Mutating an antibody Fv against a FeoA-like domain

The target was a ferrous iron transporter FeoA-like domain-containing protein, and the sequence used may represent just one domain of it. The binder was an antibody Fv made of VH and VL chains. All structures and binding effects described here were predicted by computation, and none was measured in a laboratory.

Target sequence: MEQSILSELAVKGDCKVLKIAGDRAIKKRLLEMGFVKGTEIYVEKVAPLGDPMELVLKGYHLSLRRDEAKHVFIEKL

Starting Fv: VH: QVQLVQSGAEVKKPGSSVKVSCKASGGSTDLKFVSISWVRQAPGQGLEWMGGILPGFGTANYAQKFQGRVTITADESTSTAYMELSSLRSEDTAVYYCARGDLLDDDIVWGQGTTVTVSS VL: DIQMTQSPSSVSTSVGDRVTITCRASQDISDDLAWYQQKPGKAPKLLIYDATSLESGVPSRFSGSGSGTDFTLTISTLQPEDFATYYCQQYYGKILTFGGGTKVDIK

This is the structural model for those sequences.
């Protein structure tokens, strides 16, 4: 089983959330966006300058900066 | 500061069901960013995780041993979680604990335990 | 479900001794492991989380180590209040599991 950080997942990669880190404010934001253990994420693309990441999670599209995504621990699928 | 108060002890006959409640009070009682687990302990035995719920996300998961017999629910309006165990047998005699994990602060709080005795 | 094999099942020891308890997971669980202490008639008390992190208010004589599949709880200098049963618990997946427990008794 390989544990990684969402900010490092390649475009067209699939993963499952293991846990989130960071201070209380960061954790709350990520949880509100749906980043909870077991959530599946697909990296659809990355914006032209390499950031933000464009993700698909729970049937909707989401932009997330790599600086935020580094707090999401994942299992590659 | 947050406290979990469980419902009182119960004596049940084999084949019946029991529903134990676990109410949060005394602090942040919001269930949005918490996990609630149910853990039991038979006399002289170890801890056994039965299942848990993420009320803010509407998901519940159960240990394979209890799948089909246990139902875990939560009522956010009363800050109360419930565990219902059906088709009781003598080996279900145990103390049943609820445990609340805070997803933001990584804290865990345990209820006082509820003794359920199953006897004929 | 992920199985947690805890050993020894019991240990007889004296105040001042070093006590080591091990836990093995049936698969890699990273560092998603907790250690609990339980005294008779009481709810479990969290000692260590994320394999190595000491819970607030827990004495520094308790320490955890390991990652992946093999984990250890160490009590460096056992105190009278440390006679209890200790459990590991994994929380890597959606289904949590406890080890079988280790009873630490006075010799």
């Amino acid at each position: 089983m390989e544990q990684s950080i969402l900010s490092e997942l390649a475009v067209k990669g699939d993963c499952k959330v293991l846990k989130i880190a960071g201070d209380r404010a960061i954790k709350k934001r990520l949880l509100e966006m749906g980043f909870v253990k077991g959530t599946e994420i697909y990296v659809e693309k990355v914006a032209p300058l390499g950031d933000p990441m464009e993700l698909v999670l729970k049937g909707y599209h989401l932009s997330l900066r790599r600086d935020e995504a580094k707090h999401v621990f994942i299992e590659k699928l | 500061q947050v406290q979990l108060v469980q419902s009182g002890a119960e004596v049940k006959k084999p084949g019946s069901s029991v529903k134990v409640s676990c109410k949060a009070s005394g602090g942040s009682t919001d269930l949005k960013f918490v996990s609630i687990s149910w853990v039991r302990q038979a006399p002289g035995q170890g801890l056994e995780w039965m299942g848990g719920i993420l009320p803010g996300f509407g998901t519940a998961n159960y240990a394979q041993k209890f799948q089909g017999r246990v139902t875990i629910t939560a009522d956010e309006s009363t800050s109360t979680a419930y565990m219902e165990l059906s088709s009781l047998r003598s080996e279900d005699t145990a103390v049943y604990y609820c445990a609340r994990g805070d997803l933001l602060d990584d804290d865990i709080v345990w209820g006082q335990g509820t003794t359920v005795t199953v006897s004929s | 479900d992920i199985q947690m094999t805890q050993s020894p099942s019991s240990v007889s020891t004296s105040v001042g001794d070093r006590v080591t308890i091990t836990c093995r997971a049936s698969q890699d669980i990273s560092d998603d492991l907790a250690w609990y202490q339980q005294k008779p008639g009481k709810a479990p008390k969290l000692l260590i989380y994320d394999a190595t992190s000491l819970e607030s208010g827990v004495p520094s004589r308790f320490s955890g180590s390991g990652s992946g599949t093999d984990f250890t709880l160490t009590i460096s200098t056992l105190q009278p209040e440390d006679f209890a049963t200790y459990y590991c618990q994994q929380y890597y997946g959606k289904i949590l599991t406890f080890g079988g427990g280790t009873k630490v008794d006075i010799k």

The site combined a helix, a strand and nearby loops. On the target helix, R24, K27 and K28 lay beside L31 and E32, with V36 in the following loop. VH covered this area with F33, F57, L103 and L104, while its D105 and D106 formed salt bridges with target R24 and K27, respectively. VL met target Q3, L18, K19 and K37.

Residues are numbered sequentially along each chain, not by an antibody numbering scheme. Binder residues carry the label VH or VL. Each design was compared with the parent sequence, meaning the best design up to that point.

Design 1. When T was changed to F at VH position 59, predicted binding stayed about level. The threonine, in CDR-H2, had made no lasting contact with the target, whereas the phenylalanine rested against target V36. An aromatic ring is a reasonable partner for valine, but this extra contact apparently added little, and the mutation was not kept.

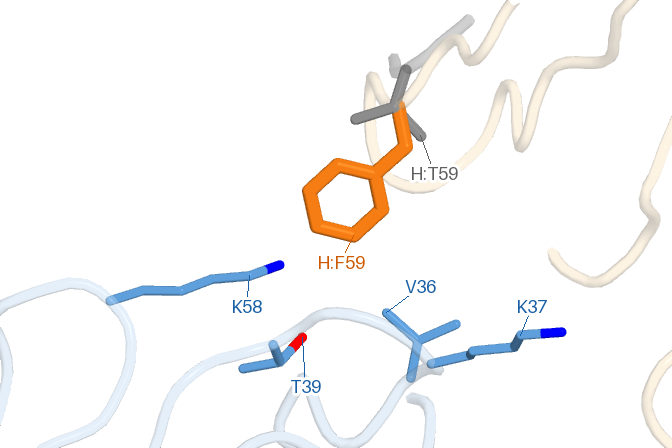
The T to F mutation at VH position 59 is shown near target V36, K37, T39 and K58, with the old side chain gray, the new one orange and target residues blue, as in all the close-ups. Dashes in these pictures mark polar contacts in a single prediction; the discussion ignores those that don't recur across predictions.

Design 2. Relative to the parent sequence, F to M at VH position 33 together with F to V at VH position 57 made a far poorer predicted binder. VH F33, in CDR-H1, had lain against target K28, L31 and E32, and VH F57, in CDR-H2, against L31 and V36. Without them the Fv could not be placed reliably on the target. Removing both rings probably left the nonpolar patch around target L31 poorly covered, although the share of each mutation was unknown. Both were discarded.

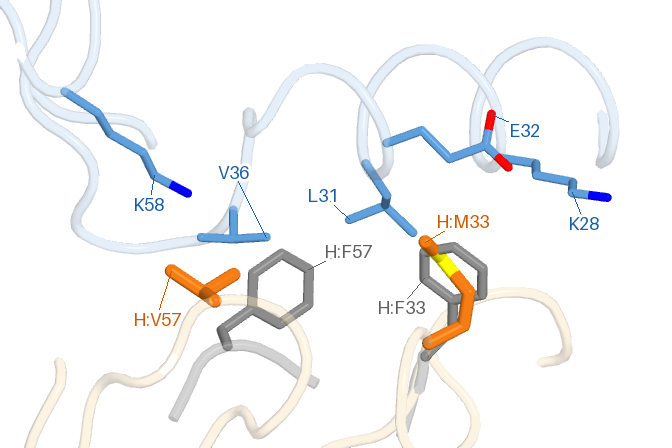
F to M at VH position 33 and F to V at VH position 57 are shown with target K28, L31, E32, V36 and K58.

Design 3. The mutations were D to F at VL position 32 and K to D at VL position 94, and the computed verdict was a gain. In CDR-L1, VL D32 had formed a salt bridge with target K19; the phenylalanine instead lay against L18 and K19. The lysine also lost its bridge to VL D31 but acquired one to VL D50. In CDR-L3, VL K94 had only grazed target K37, whereas the aspartate paired with K16. The gain plausibly came from covering a leucine, putting an acid among lysines, or both. This design became the parent sequence.

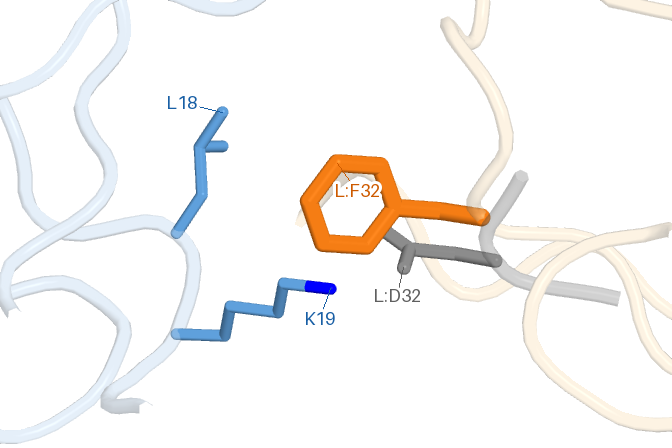
D to F at VL position 32 is shown beside target L18 and K19.

Design 4. T to F at VH position 59 was modelled again on the new parent sequence, and it appeared to leave binding essentially unaffected. Where the threonine had no stable contact, the ring now touched target V36 and K58. Elsewhere VH L54 settled against V36, and VL Y92 formed a hydrogen bond with target E75. A longer set of contacts again brought no predicted advantage, and the threonine stayed.

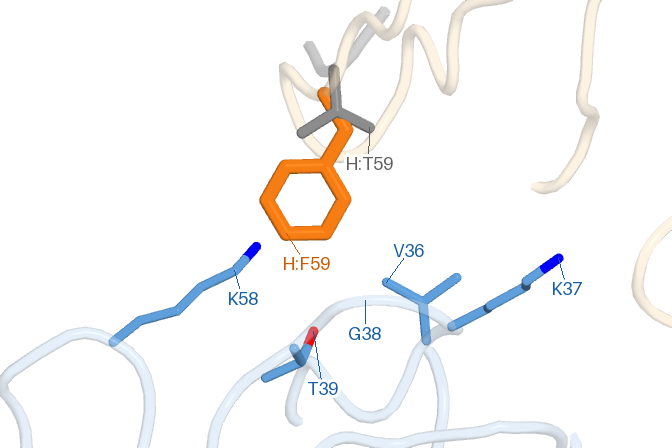
T to F at VH position 59 is shown with target V36, K37, G38, T39 and K58.

Design 5. With F to Y at VL position 32 and D to N at VL position 50, the Fv was predicted to associate much less readily than the parent sequence. VL F32 had covered target L18 and K19, and VL D50, in CDR-L2, had paired with the charge of K19. The variant had no dependable binding geometry. Asparagine resembles aspartate in shape but is neutral, so loss of the salt bridge was a likely cause, though the tyrosine hydroxyl could also have interfered. Neither mutation was retained.

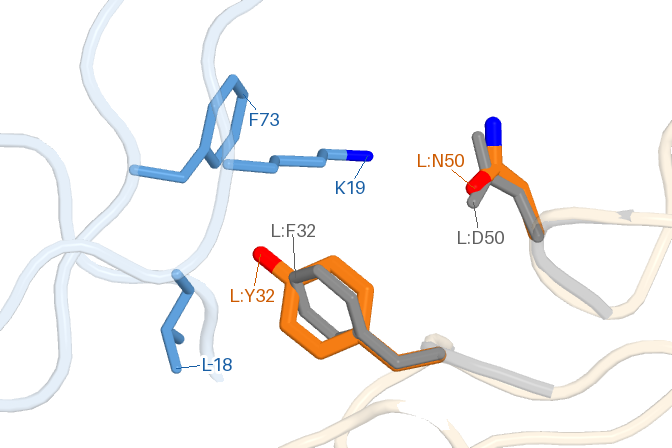
F to Y at VL position 32 and D to N at VL position 50 are laid onto the parent's pose, with target L18, K19 and F73.

Design 6. When V was changed to T at VH position 34 and Y to R at VL position 91, predicted binding went up. Neither valine nor threonine at the CDR-H1 position made a persistent target contact. In CDR-L3, arginine kept the backbone hydrogen bond that tyrosine had made to target K37, and the neighbouring VL Y92 gained a hydrogen bond to E75. That bond had also appeared in design 4 without benefit, so the contacts did not readily explain the gain. Both mutations entered the parent sequence.

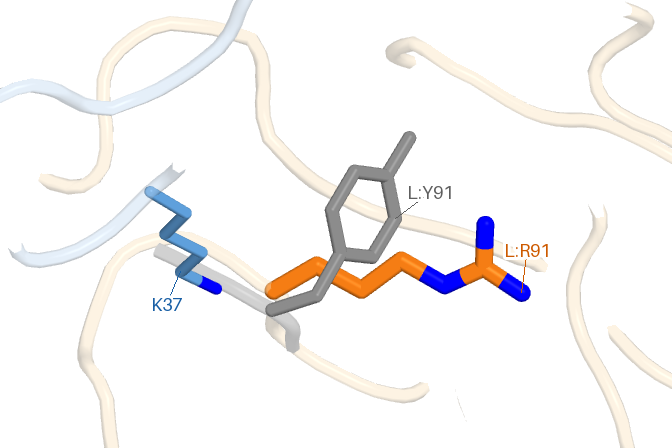
Y to R at VL position 91 is shown beside target K37.

Design 7. Relative to the parent sequence, D to E at VL position 50 gave a roughly equivalent predicted binder. The longer acid preserved the salt bridge with target K19. Near the target's N terminus, VL D28 lost contact with M1 and VL D31 lost a hydrogen bond to Q3, at no evident net cost. The position seemed to tolerate an extra methylene while the charge remained. The aspartate was left in place.

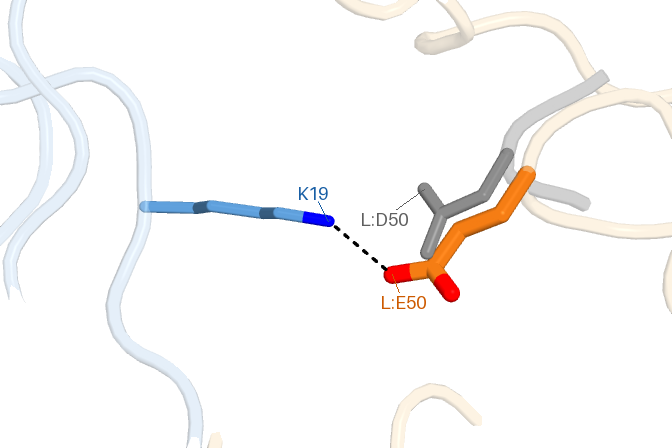
D to E at VL position 50 is shown beside target K19.

Design 8. The mutations were L to H at VH position 104 and R back to Y at VL position 91, and the computed verdict was a heavy loss. VH L104, in CDR-H3, had nestled among target R24, K27, K28 and L31, while VL R91 had made its backbone hydrogen bond to K37. No trustworthy arrangement of the new complex emerged. Since VL Y91 had been compatible with earlier modelled complexes, suspicion fell mainly on the histidine, whose polar ring may have suited the helix surface poorly. The pair was dropped.

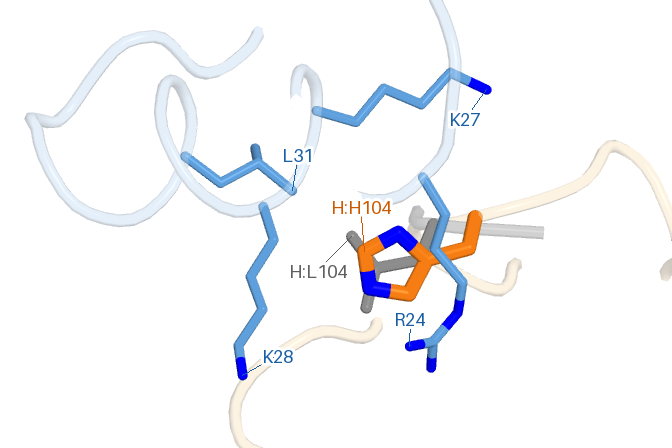
L to H at VH position 104 is laid onto the parent's pose, with target R24, K27, K28 and L31.

Design 9. L to F at VH position 54 was modelled with D to S at VL position 50, and the pair appeared to impair binding severely. VH L54, in CDR-H2, had only brushed target V36 and K37, and VL D50 had held K19. The position of the mutant Fv on the target was uncertain. Serine, like asparagine, could not supply a salt bridge, although crowding by the larger VH side chain could not be excluded. The parent sequence stood.

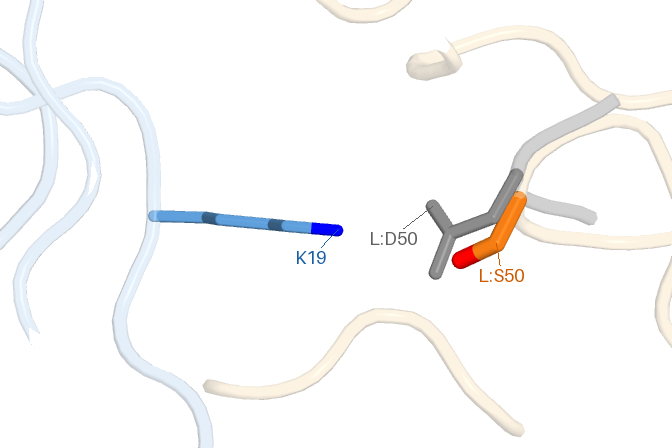
D to S at VL position 50 is laid onto the parent's pose beside target K19.

Design 10. With A to T at VH position 60, the Fv was predicted to associate more readily than the parent sequence. This CDR-H2 residue had no sustained contact with the target before or after, so the contacts offered no explanation. Threonine favors extended backbone conformations and might have steadied the region, but that was conjecture. The mutation was carried forward.

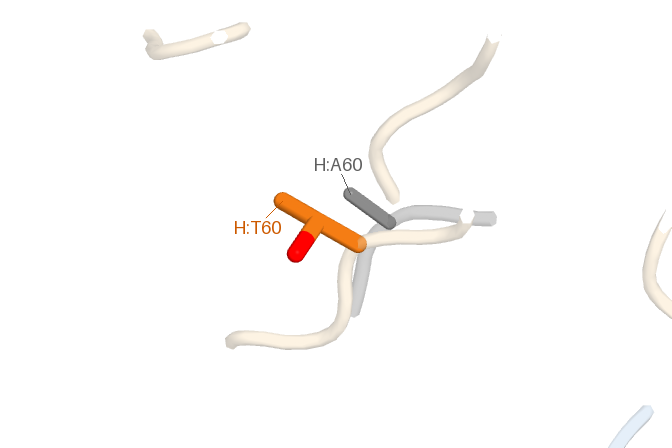
A to T at VH position 60 is shown, with no target residue near enough to be drawn.

Design 11. When L was changed to V at VH position 104 and D to R at VL position 50, predicted binding fell sharply. The leucine had fitted against the target helix and made a backbone hydrogen bond to K27, and the aspartate had paired with K19. The variant could not be positioned with any certainty. Valine is nonpolar but has less reach than leucine, and arginine would have brought a positive charge toward a lysine. Either could have accounted for the loss, and neither was kept.

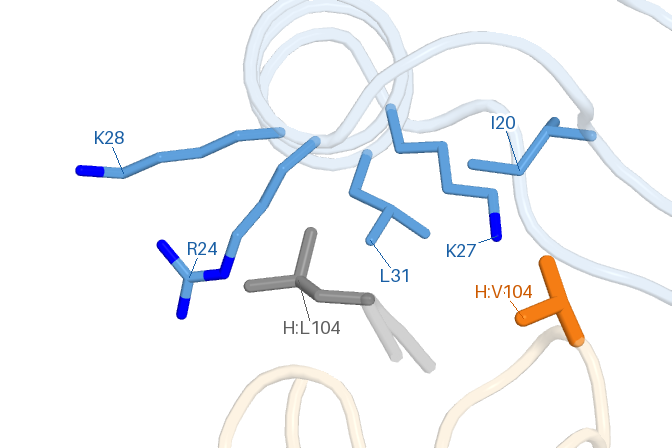
L to V at VH position 104 is laid onto the parent's pose, with target I20, R24, K27, K28 and L31.

Design 12. Relative to the parent sequence, F to I at VH position 33 made a much poorer predicted binder. The phenylalanine had spanned target K28, L31 and E32, whereas the isoleucine maintained no contact. The salt bridge from VH D106 to target K27 disappeared as well. This single mutation showed that nonpolar character alone was insufficient here; the shorter, branched side chain probably could not reach the helix as the ring had. The phenylalanine stayed.

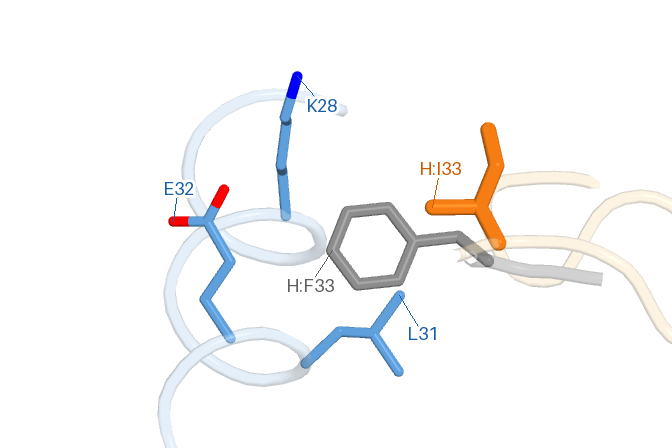
F to I at VH position 33 is shown with target K28, L31 and E32.

Design 13. The mutations were F to Q at VL position 32 and Y to M at VL position 92, and the computed verdict was a loss. VL F32 had rested against target Q3, L18 and K19, which the glutamine only skimmed. The methionine still touched target L18 and E75 but lacked the tyrosine's hydrogen bond to E75. A restored salt bridge between VL D31 and target K19 did not compensate. Poorer coverage of L18 after removal of both rings was a reasonable inference, and the mutations were set aside.

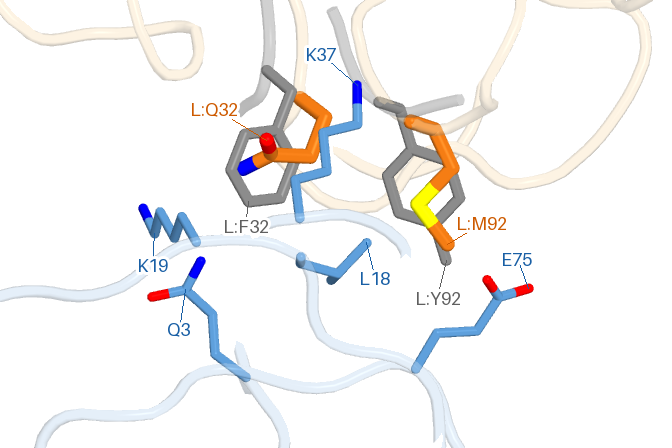
Y to M at VL position 92 and F to Q at VL position 32 are shown with target Q3, L18, K19, K37 and E75.

Design 14. G to Q at VH position 101 was modelled with S to D at VL position 30, and the pair appeared to enhance binding. The CDR-H3 position made no regular target contact as glycine or glutamine. In CDR-L1, the serine's hydrogen bond to target Q3 gave way to a glancing contact between the aspartate and Q3 and L18. VH F33 also lost touch with target K28, and VH D105 lost its salt bridge to R24. These contacts did not account for the gain, though a stiffer CDR-H3 or added negative charge facing a basic site might have helped. This design became the parent sequence.

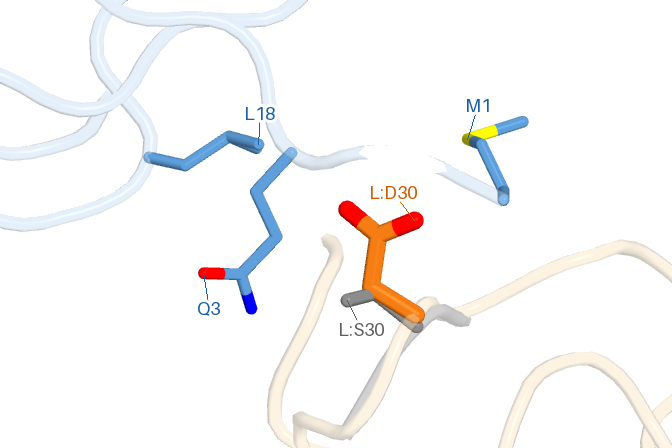
S to D at VL position 30 is shown with target M1, Q3 and L18.

Design 15. With R to T at VL position 91 and Y to F at VL position 92, the Fv was predicted to associate about as readily as the parent sequence. Threonine preserved the backbone hydrogen bond to target K37, as tyrosine and arginine had. Phenylalanine remained against target L18 and E75 without the hydrogen bond to E75, and VL D30 picked up a contact with target M1. The ring at VL position 92 thus seemed more important than its hydroxyl, unless the two mutations offset each other. Neither was adopted.

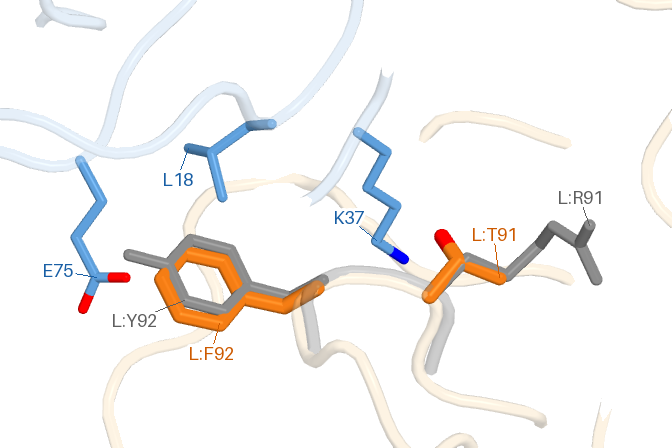
Y to F at VL position 92 and R to T at VL position 91 are shown with target L18, K37 and E75.

Design 16. When L was changed to F at VL position 96, predicted binding went down. The leucine, in CDR-L3, had made only slight contact with target K37, and the phenylalanine pressed against it more fully. The added contact did not explain the loss. The larger ring may have crowded the lysine or the adjacent antibody loops, and the leucine was retained.

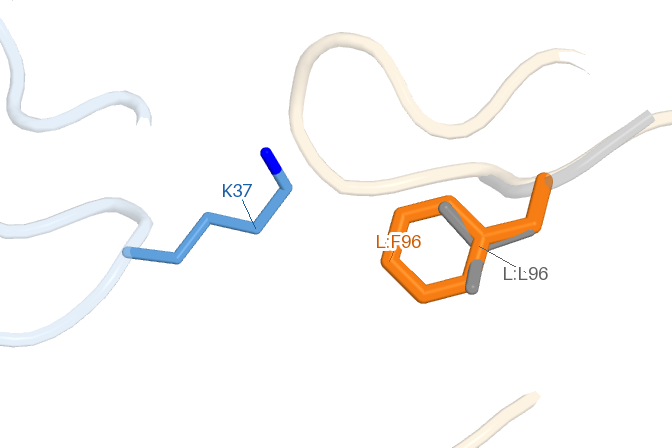
L to F at VL position 96 is shown beside target K37.

Design 17. Relative to the parent sequence, L to D at VH position 104 together with F to Q at VL position 32 made a far poorer predicted binder. The leucine had lain among target R24, K27, K28 and L31, and the phenylalanine over L18 and K19. No credible bound arrangement was obtained. An acid might seem suited to such basic neighbours, but the leucine had probably been exploiting their hydrocarbon stems along with L31. VL Q32 had allowed a defined complex in design 13, which pointed toward the aspartate without isolating it. Both mutations were rejected.

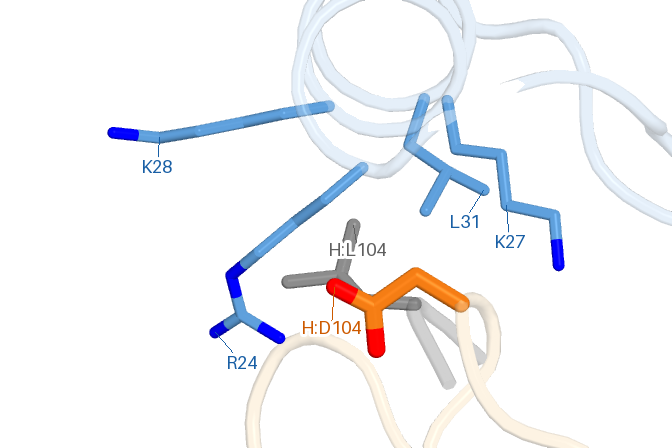
L to D at VH position 104 is laid onto the parent's pose, with target R24, K27, K28 and L31.

Design 18. The mutations were F to D at VH position 33 and F to L at VL position 32, and the computed verdict was a loss. VH F33 had touched target L31 and E32; the aspartate kept contact with L31 and formed a salt bridge with K28. The leucine, like VL F32, lay against target L18 and K19, but VL Y92 lost its hydrogen bond to E75. The new salt bridge may explain why the loss was milder than with VH I33, yet the smaller side chains together apparently could not match the rings. The parent sequence was unchanged.

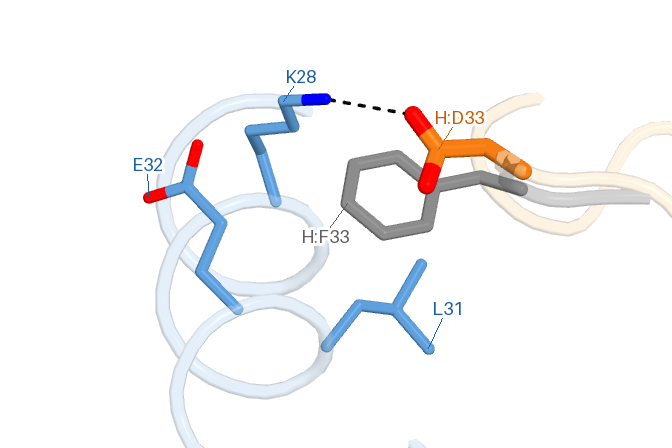
F to D at VH position 33 is shown with target K28, L31 and E32.

The best sequence overall was design 14, which was predicted to bind far better than the starting Fv and had a confidently modelled interface. In VH it carried V to T at position 34, A to T at 60 and G to Q at 101. In VL it carried S to D at position 30, D to F at 32, Y to R at 91 and K to D at 94.

Final Fv: VH: QVQLVQSGAEVKKPGSSVKVSCKASGGSTDLKFTSISWVRQAPGQGLEWMGGILPGFGTTNYAQKFQGRVTITADESTSTAYMELSSLRSEDTAVYYCARQDLLDDDIVWGQGTTVTVSS VL: DIQMTQSPSSVSTSVGDRVTITCRASQDIDDFLAWYQQKPGKAPKLLIYDATSLESGVPSRFSGSGSGTDFTLTISTLQPEDFATYYCQQRYGDILTFGGGTKVDIK

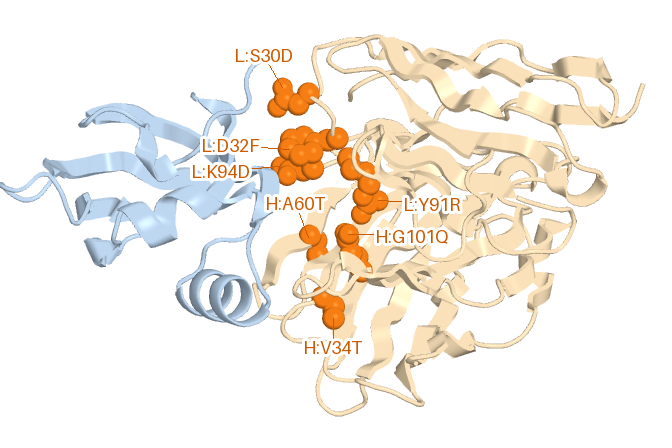
The whole final complex is shown with the target pale blue, the binder pale orange and the side chains that differ from the start as orange spheres.

The predictions favored nonpolar cover over two patches of this target, with acids placed to meet the surrounding lysines. Around target L31 and V36, they favored phenylalanine at VH position 33 and leucine at VH position 104, supported by VH L54, F57 and L103. Around target L18, they favored phenylalanine at VL position 32 and an aromatic ring at VL position 92. VL position 50 appeared to need aspartate or glutamate for target K19, while VL D94 met K16 and VH D106 met K27. VL positions 91 and 93 held target K37 through backbone hydrogen bonds, and position 91 accepted quite different side chains.

The predictions disfavored smaller side chains at VH position 33, replacement of VH L104, loss of the negative charge at VL position 50 and a bulky ring at VL position 96. The evidence for VH position 104 and VL position 50 came mostly from paired mutations and was correspondingly less certain. Extra contact from VH position 59 brought no computed benefit, whereas threonine at VH position 60 helped without any direct hold on the target.